# Antibody variants against a bacterial HTH-like domain-containing protein

The target is a bacterial HTH-like domain-containing protein: MTEKDLGKILKEMHDKAEEGFESTNILLFGIEFAQIILKQNYKSTNIVRASGLHPSYSIELRKGVKLSKFVRPI

Starting Fv, with heavy (HC) and light (LC) chains each numbered sequentially: VH: QVQLVQSGAEVKKPGSSVKVSCKASGGTFRDYAIHWVRQAPGQGLEWMGIIMLRIGTAYYNQRFKGRVTITADESTSTAYMELSSLRSEDTAVYYCARTDRDDYDSPAIDVWGQGTLVTVSS VL: DIVMTQTPLSLSVTPGQPASISCRSSQSLLTSAGTNVLHWYLQKPGQSPQLLIYEASNRASGVPDRFSGSGSGTDFTLKISRVEAEDVGVYYCMQGLELPPTFGQGTKLEIK

The two are predicted to dock like this:
Amino acid sequence: MTEKDLGKILKEMHDKAEEGFESTNILLFGIEFAQIILKQNYKSTNIVRASGLHPSYSIELRKGVKLSKFVRPI
Amino acid sequence: QVQLVQSGAEVKKPGSSVKVSCKASGGTFRDYAIHWVRQAPGQGLEWMGIIMLRIGTAYYNQRFKGRVTITADESTSTAYMELSSLRSEDTAVYYCARTDRDDYDSPAIDVWGQGTLVTVSS
Amino acid sequence: DIVMTQTPLSLSVTPGQPASISCRSSQSLLTSAGTNVLHWYLQKPGQSPQLLIYEASNRASGVPDRFSGSGSGTDFTLKISRVEAEDVGVYYCMQGLELPPTFGQGTKLEIK
């Protein structure tokens, strides 16, 4: 999966979120895809740009990637 | 040992739908990405879509736009692929297959179901 | 979509002789992290595909060491150092870099 592919999946996860959980789903995305993001040295800003979502979501995405060290989605 | 066991062969009429099941055993179903791949008689392999079980998100090959739906039921460790508006050219063997999202050493599709023959005939 | 092209499409080999299958992609499969996201599968007659080689050169578990993969970027090769009767079937390369993943047309290996 490329940064463009990840952006499309991120957009879909965001849009499918229950009201008030949009930012939470960005965190869950970061946790779930942390391995490919880290392995391929992808940038959260590029992924968020490819998604068309607000650029500030890169902050939440990076937090999710860091959280992957400690947690997984249930 | 991880196994994927698919539902049996089906014969369908043009314009109908088919839903193929794929039951997983021997591992942690939630950690899988389940792919669907088809093979027309005497032809190569065609990727249809994926579902990532931990996040419940599906992604589809745009070639099947609007005709394919991939779902999963964690309580039964079963994934499903539904193909609608069937045509004769949809006659194929349909495979489910997995990537273990926790296997960082082998990030490829590594376990395949036995395949399900779907025949579409008038 | 990335187009994967295999050559030859058919190969007839005397047992014990080497075999070589080429796979070419329409775009580079090499990531900035140095990974070639190219996989090889074997589909034996009447069976499901099985993984042989992942990320261009890594043998999957249980795959004999007579199978080897090489190449980078757009050009990849699967080699069988000494073909055995159990190696018959259709070999596919697959790119896993970009969605949708795409397969080569297949190379049918037969024993003379």

Every structure and binding effect here is computed, not measured.

## Candidate 1

HC T57A shortens a threonine resting on target M13, and HC Y104F removes the hydroxyl from a tyrosine against target Q35. Predicted binding is diminished, so the start remains the running best. No reliable complex emerges to show which replacement is responsible.

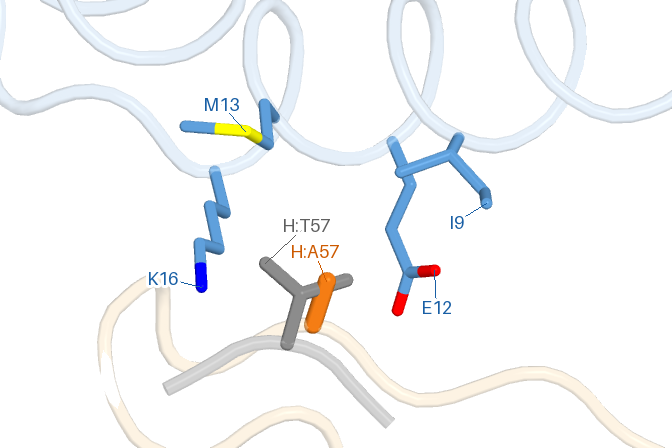
HC T57A near target E12 and M13, with the old side chain gray, the new one orange and target residues blue. These views use one predicted model apiece and draw its polar contacts as dashes; a bond that most other predictions lack is treated as absent in the text.

## Candidate 2

HC I55 lies against target M13, E32 and F33. HC R101 touches F33 and holds E32 by a salt bridge and a hydrogen bond to its backbone. For HC I55M with HC R101I, the computed result is a large loss relative to the running best. The pose is uncertain, but isoleucine cannot reproduce arginine's polar bonds, a likely cost.

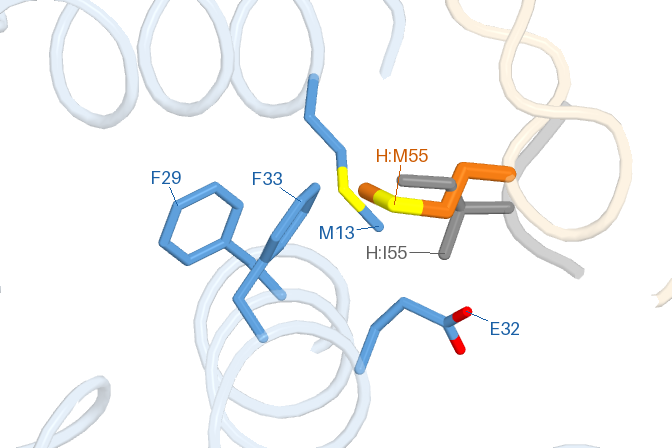
HC I55M beside target M13, E32 and F33.

## Candidate 3

LC T31N replaces a CDR-L1 threonine that touches and hydrogen-bonds to target Q40. Per the model, it probably enhances recognition, and it becomes the running best.

Asparagine still touches Q40, without the hydrogen bond. HC M52 gains target I9, and HC Y104 moves from target Q35 to M1 and F33. Meanwhile, HC R101 leaves F33 and HC D102 loses its salt bridge to target R72. Better hydrophobic packing may outweigh these losses.

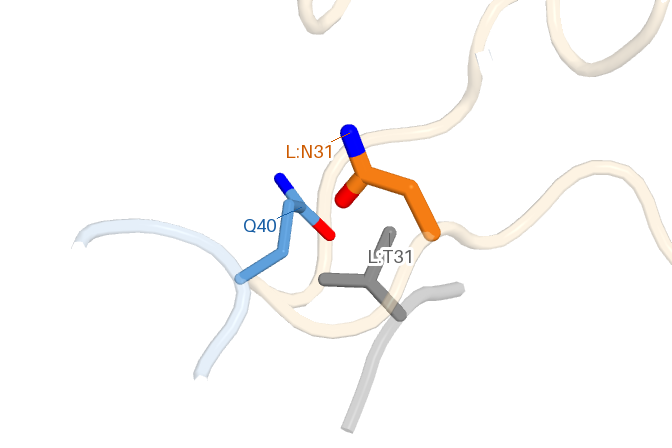
LC T31N beside target Q40.

## Candidate 4

The binder is changed by LC S32Y, where serine meets target Q40 through packing and a backbone hydrogen bond. No net effect on binding is predicted, and serine stays. Tyrosine keeps both contacts and reaches target Y42, an addition apparently worth little.

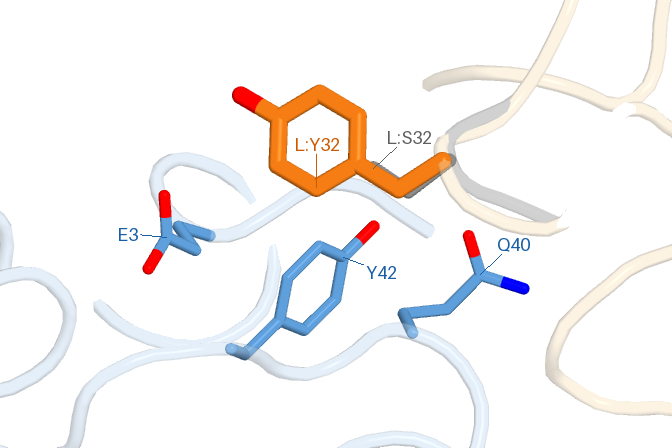
LC S32Y near target Q40 and Y42.

## Candidate 5

HC R101L removes the CDR-H3 arginine that grips both the side chain and backbone of target E32. This makes for a far worse predicted binder, with no dependable pose. Leucine offers neither charge nor a side-chain hydrogen-bond donor, so this single replacement suggests that the polar grip is central.

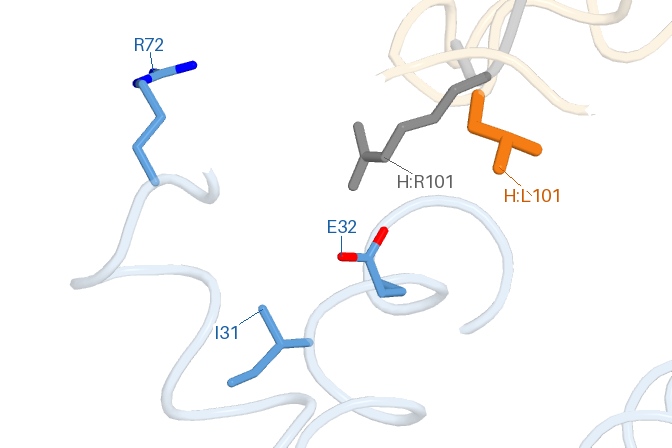
HC R101L near target I31, E32 and R72.

## Candidate 6

HC R54K alters an arginine that salt-bridges target E32 and bonds to the backbone of target P73. LC E98R alters a glutamate that grazes target T2 and D5. The binder bearing both is expected to stick worse than the running best.

Lysine keeps P73 but loses E32, and HC R101 loses its bond to the E32 backbone. LC R98 now rests on T2, and HC I55 and T57 bond to target K16. These additions seemingly cannot repay the weaker hold on E32, though either replacement could be responsible.

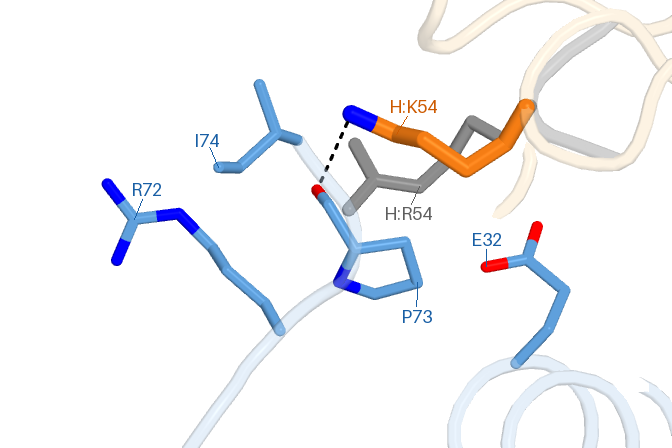
HC R54K near target E32 and P73.

## Candidate 7

HC P107Q replaces a proline that only brushes target M1, while LC S32R replaces the serine against target Q40. Predicted binding is greatly enhanced, and both are carried forward.

Glutamine remains marginal to the interface. Arginine keeps Q40, lies against target Y42 and salt-bridges target E3. HC D105 gains a backbone-to-backbone hydrogen bond with M1, while some contacts to target M1, K39 and Q40 lapse. Removing proline may free CDR-H3 to make that bond, and arginine may suit its polar surroundings, but their contributions cannot be separated.

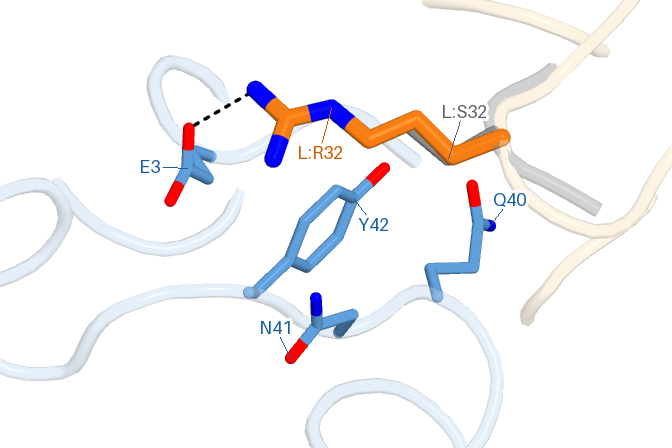
LC S32R among target E3, Q40 and Y42.

## Candidate 8

HC R54K, at the arginine contacting target E32 and P73, is now paired with LC N31F, at the asparagine against target Q40. The modelled result is a loss of binding relative to the running best.

Lysine touches E32, P73 and target I74 but forms no salt bridge. Phenylalanine rests on Q40, while LC R32 stops packing there. Both lysine candidates lose the bridge, suggesting that arginine's reach matters as well as its charge.

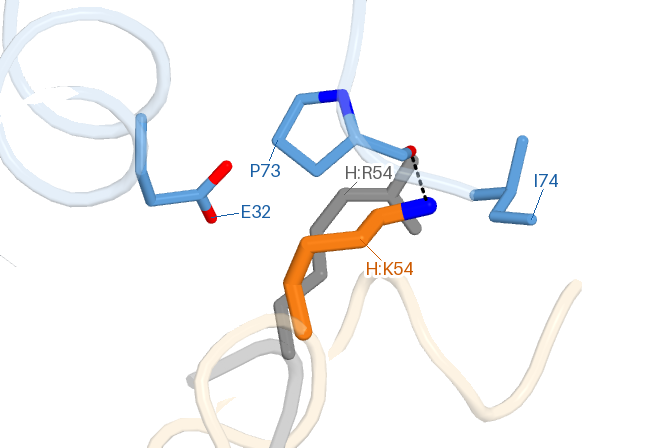
HC R54K near target E32, P73 and I74.

## Candidate 9

HC M52F replaces a CDR-H2 methionine against target I9 and F33. LC L97F replaces a CDR-L3 leucine whose backbone pairs with that of target M1. Per the model, the pair probably enhances recognition, and both join the running best.

HC F52 keeps I9 and F33 and adds M1, which HC Y104 releases. LC F97 keeps the backbone bond and adds target T2. Elsewhere, LC L99 regains M1 and HC R101 bonds to the backbone of target I31. The rings plausibly fill the space around the target's N-terminus better, though neither earns the credit alone.

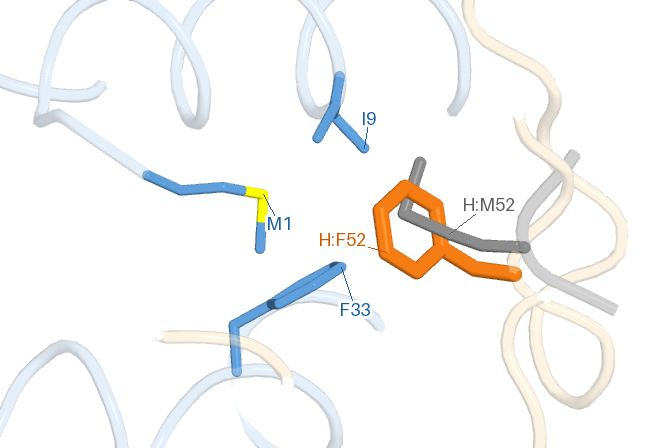
HC M52F among target M1, I9 and F33.

## Candidate 10

The binder is changed by HC R54W, at the arginine on target E32 and P73, and LC E98K, at the glutamate skimming target T2 and D5. Severe impairment of binding is predicted, and no trustworthy pose results. Tryptophan cannot salt-bridge E32, a plausible cause, although the LC charge reversal may contribute.

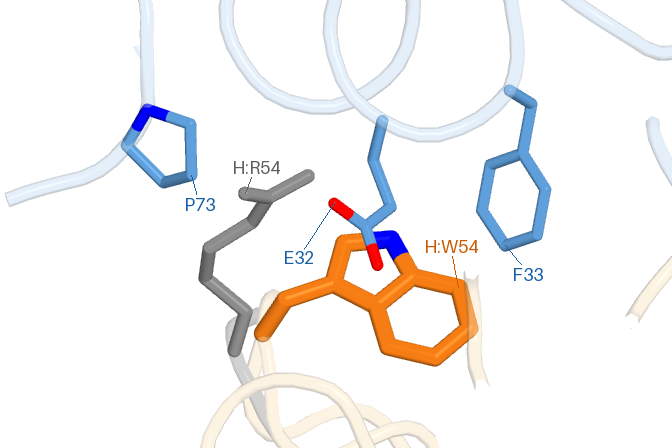
HC R54W, laid onto the earlier design's pose, near target E32, F33 and P73.

## Candidate 11

HC I55W enlarges the residue on target M13, E32 and F33, while LC F97V shrinks the one on target T2. Together they make for an essentially unchanged binder in the prediction, and neither is kept.

Tryptophan retains M13 but trades E32 and F33 for target L28 and P73, and valine loses T2. Their backbone bonds, to target K16 and M1 respectively, survive, which may explain the tolerance.

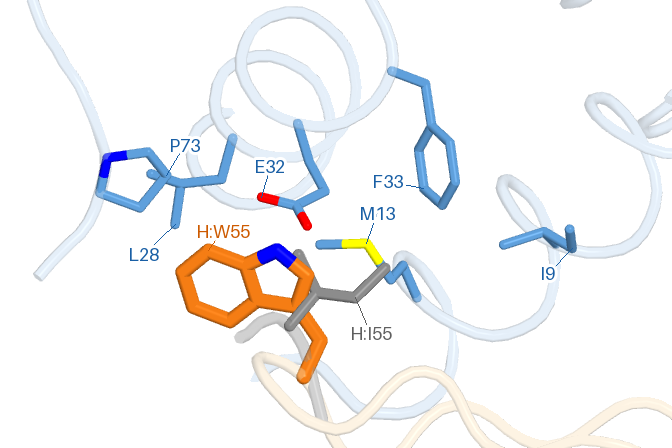
HC I55W near target M13, L28 and P73.

## Candidate 12

LC R32N replaces the arginine that bridges to target E3 and touches target Q40 and Y42. This binder is expected to stick about as well as the running best, which stands. Asparagine loses E3 and Y42 but adds a hydrogen bond to the Q40 backbone. Either that bond compensates or the salt bridge contributes little.

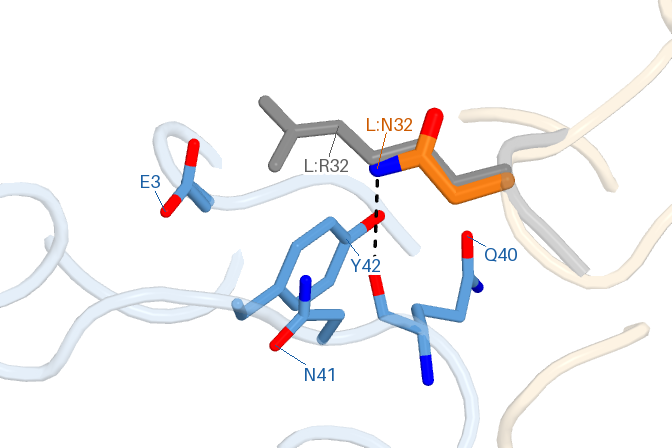
LC R32N near target E3, Q40 and Y42.

## Candidate 13

HC I55M changes the isoleucine on target M13, E32 and F33, and HC D102G removes an aspartate that scarcely reaches target Q35. Predicted binding is preserved, and the running best stays.

Methionine exchanges F33 for target L28 and F29, while glycine remains peripheral. This patch seems to accept varied hydrophobic shapes, pointing to HC R101I as the main liability in candidate 2.

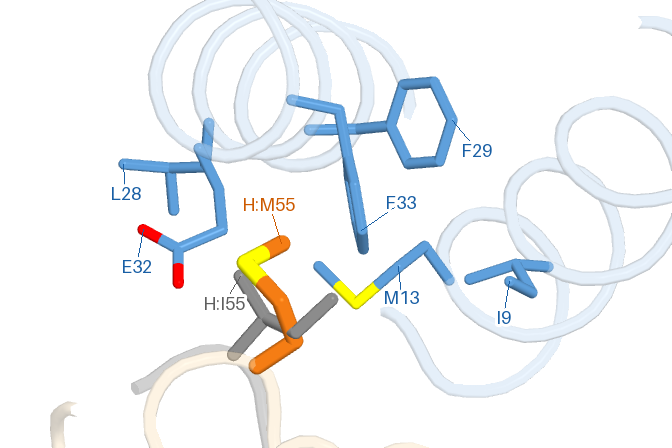
HC I55M among target M13, L28, F29 and E32.

## Candidate 14

HC I34M alters a CDR-H1 residue with no persistent target contact, and LC A33S alters an alanine against target K39. The computed result for binding is parity with the running best, so neither is adopted. Methionine stays out of the interface, while serine keeps K39 and adds hydrogen bonds to target Q40. These may merely replace bonds to water.

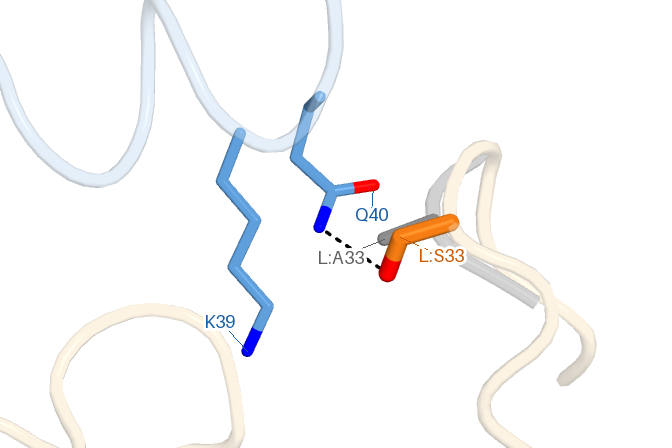
LC A33S beside target K39 and Q40.

## Candidate 15

LC R32K exchanges the arginine contacting target E3, Q40 and Y42 for another cation. Per the model, it probably leaves recognition intact, and arginine stays. Lysine reproduces the contacts, including the salt bridge, so this site appears not to need arginine's particular geometry.

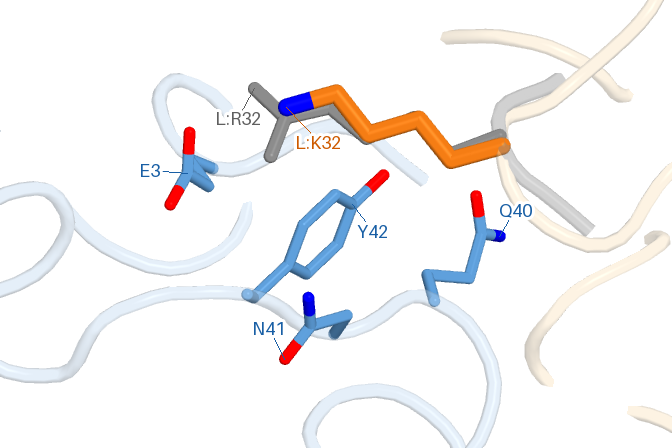
LC R32K near target E3, Q40 and Y42.

## Candidate 16

The binder is changed by HC F52K, at the ring on target M1, I9 and F33, and HC Y104R, at the ring on target F33 and I36. What follows is a large predicted impairment of binding.

Lysine salt-bridges target E32 but abandons M1 and I9, and arginine finds no stable partner. Backbone bonds from HC I55 to target K16 and from HC D105 to M1 also disappear. Charged side chains probably suit this nonpolar surface poorly.

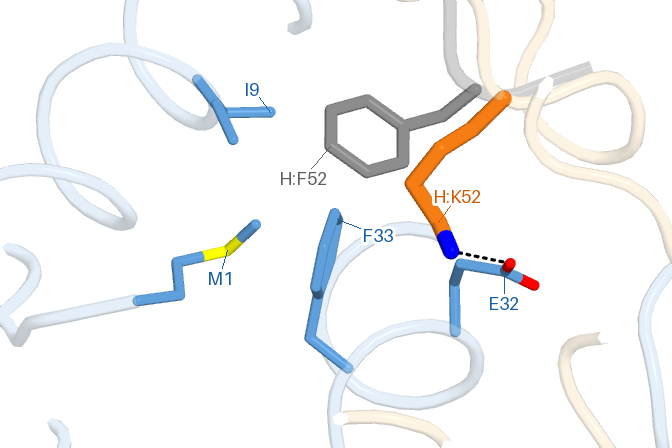
HC F52K near target M1, I9, E32 and F33.

## The overall best

Candidate 9 ranks highest and is predicted to bind far better than the start. It carries HC M52F and P107Q with LC T31N, S32R and L97F.

Its sequence: VH: QVQLVQSGAEVKKPGSSVKVSCKASGGTFRDYAIHWVRQAPGQGLEWMGIIFLRIGTAYYNQRFKGRVTITADESTSTAYMELSSLRSEDTAVYYCARTDRDDYDSQAIDVWGQGTLVTVSS VL: DIVMTQTPLSLSVTPGQPASISCRSSQSLLNRAGTNVLHWYLQKPGQSPQLLIYEASNRASGVPDRFSGSGSGTDFTLKISRVEAEDVGVYYCMQGFELPPTFGQGTKLEIK

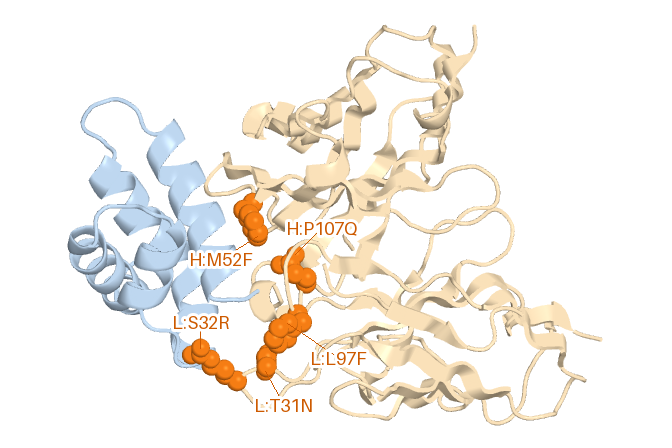
The final complex, with the target pale blue, the binder pale orange and side chains that differ from the start as orange spheres.

## What this target wants

The predictions favor arginines at HC 54 and 101, both salt-bridged to target E32, with the most direct evidence at 101. They also favor aromatic rings at HC 52 and 104 over the hydrophobic surface of target M1, I9, F33 and I36. Asparagine is preferred to threonine at LC 31, beside target Q40. Backbone bonds from HC D105 and LC 97 hold target M1, and glutamine in place of proline at HC 107 may help.

The model allows more freedom at HC 55, which accepts several large hydrophobic residues, and at LC 32, which accepts arginine, lysine or asparagine. It argues against replacing either arginine on E32 or putting charges in place of the two HC rings. A cation at LC 98 is also suspect, though it appears only alongside replacements of HC R54.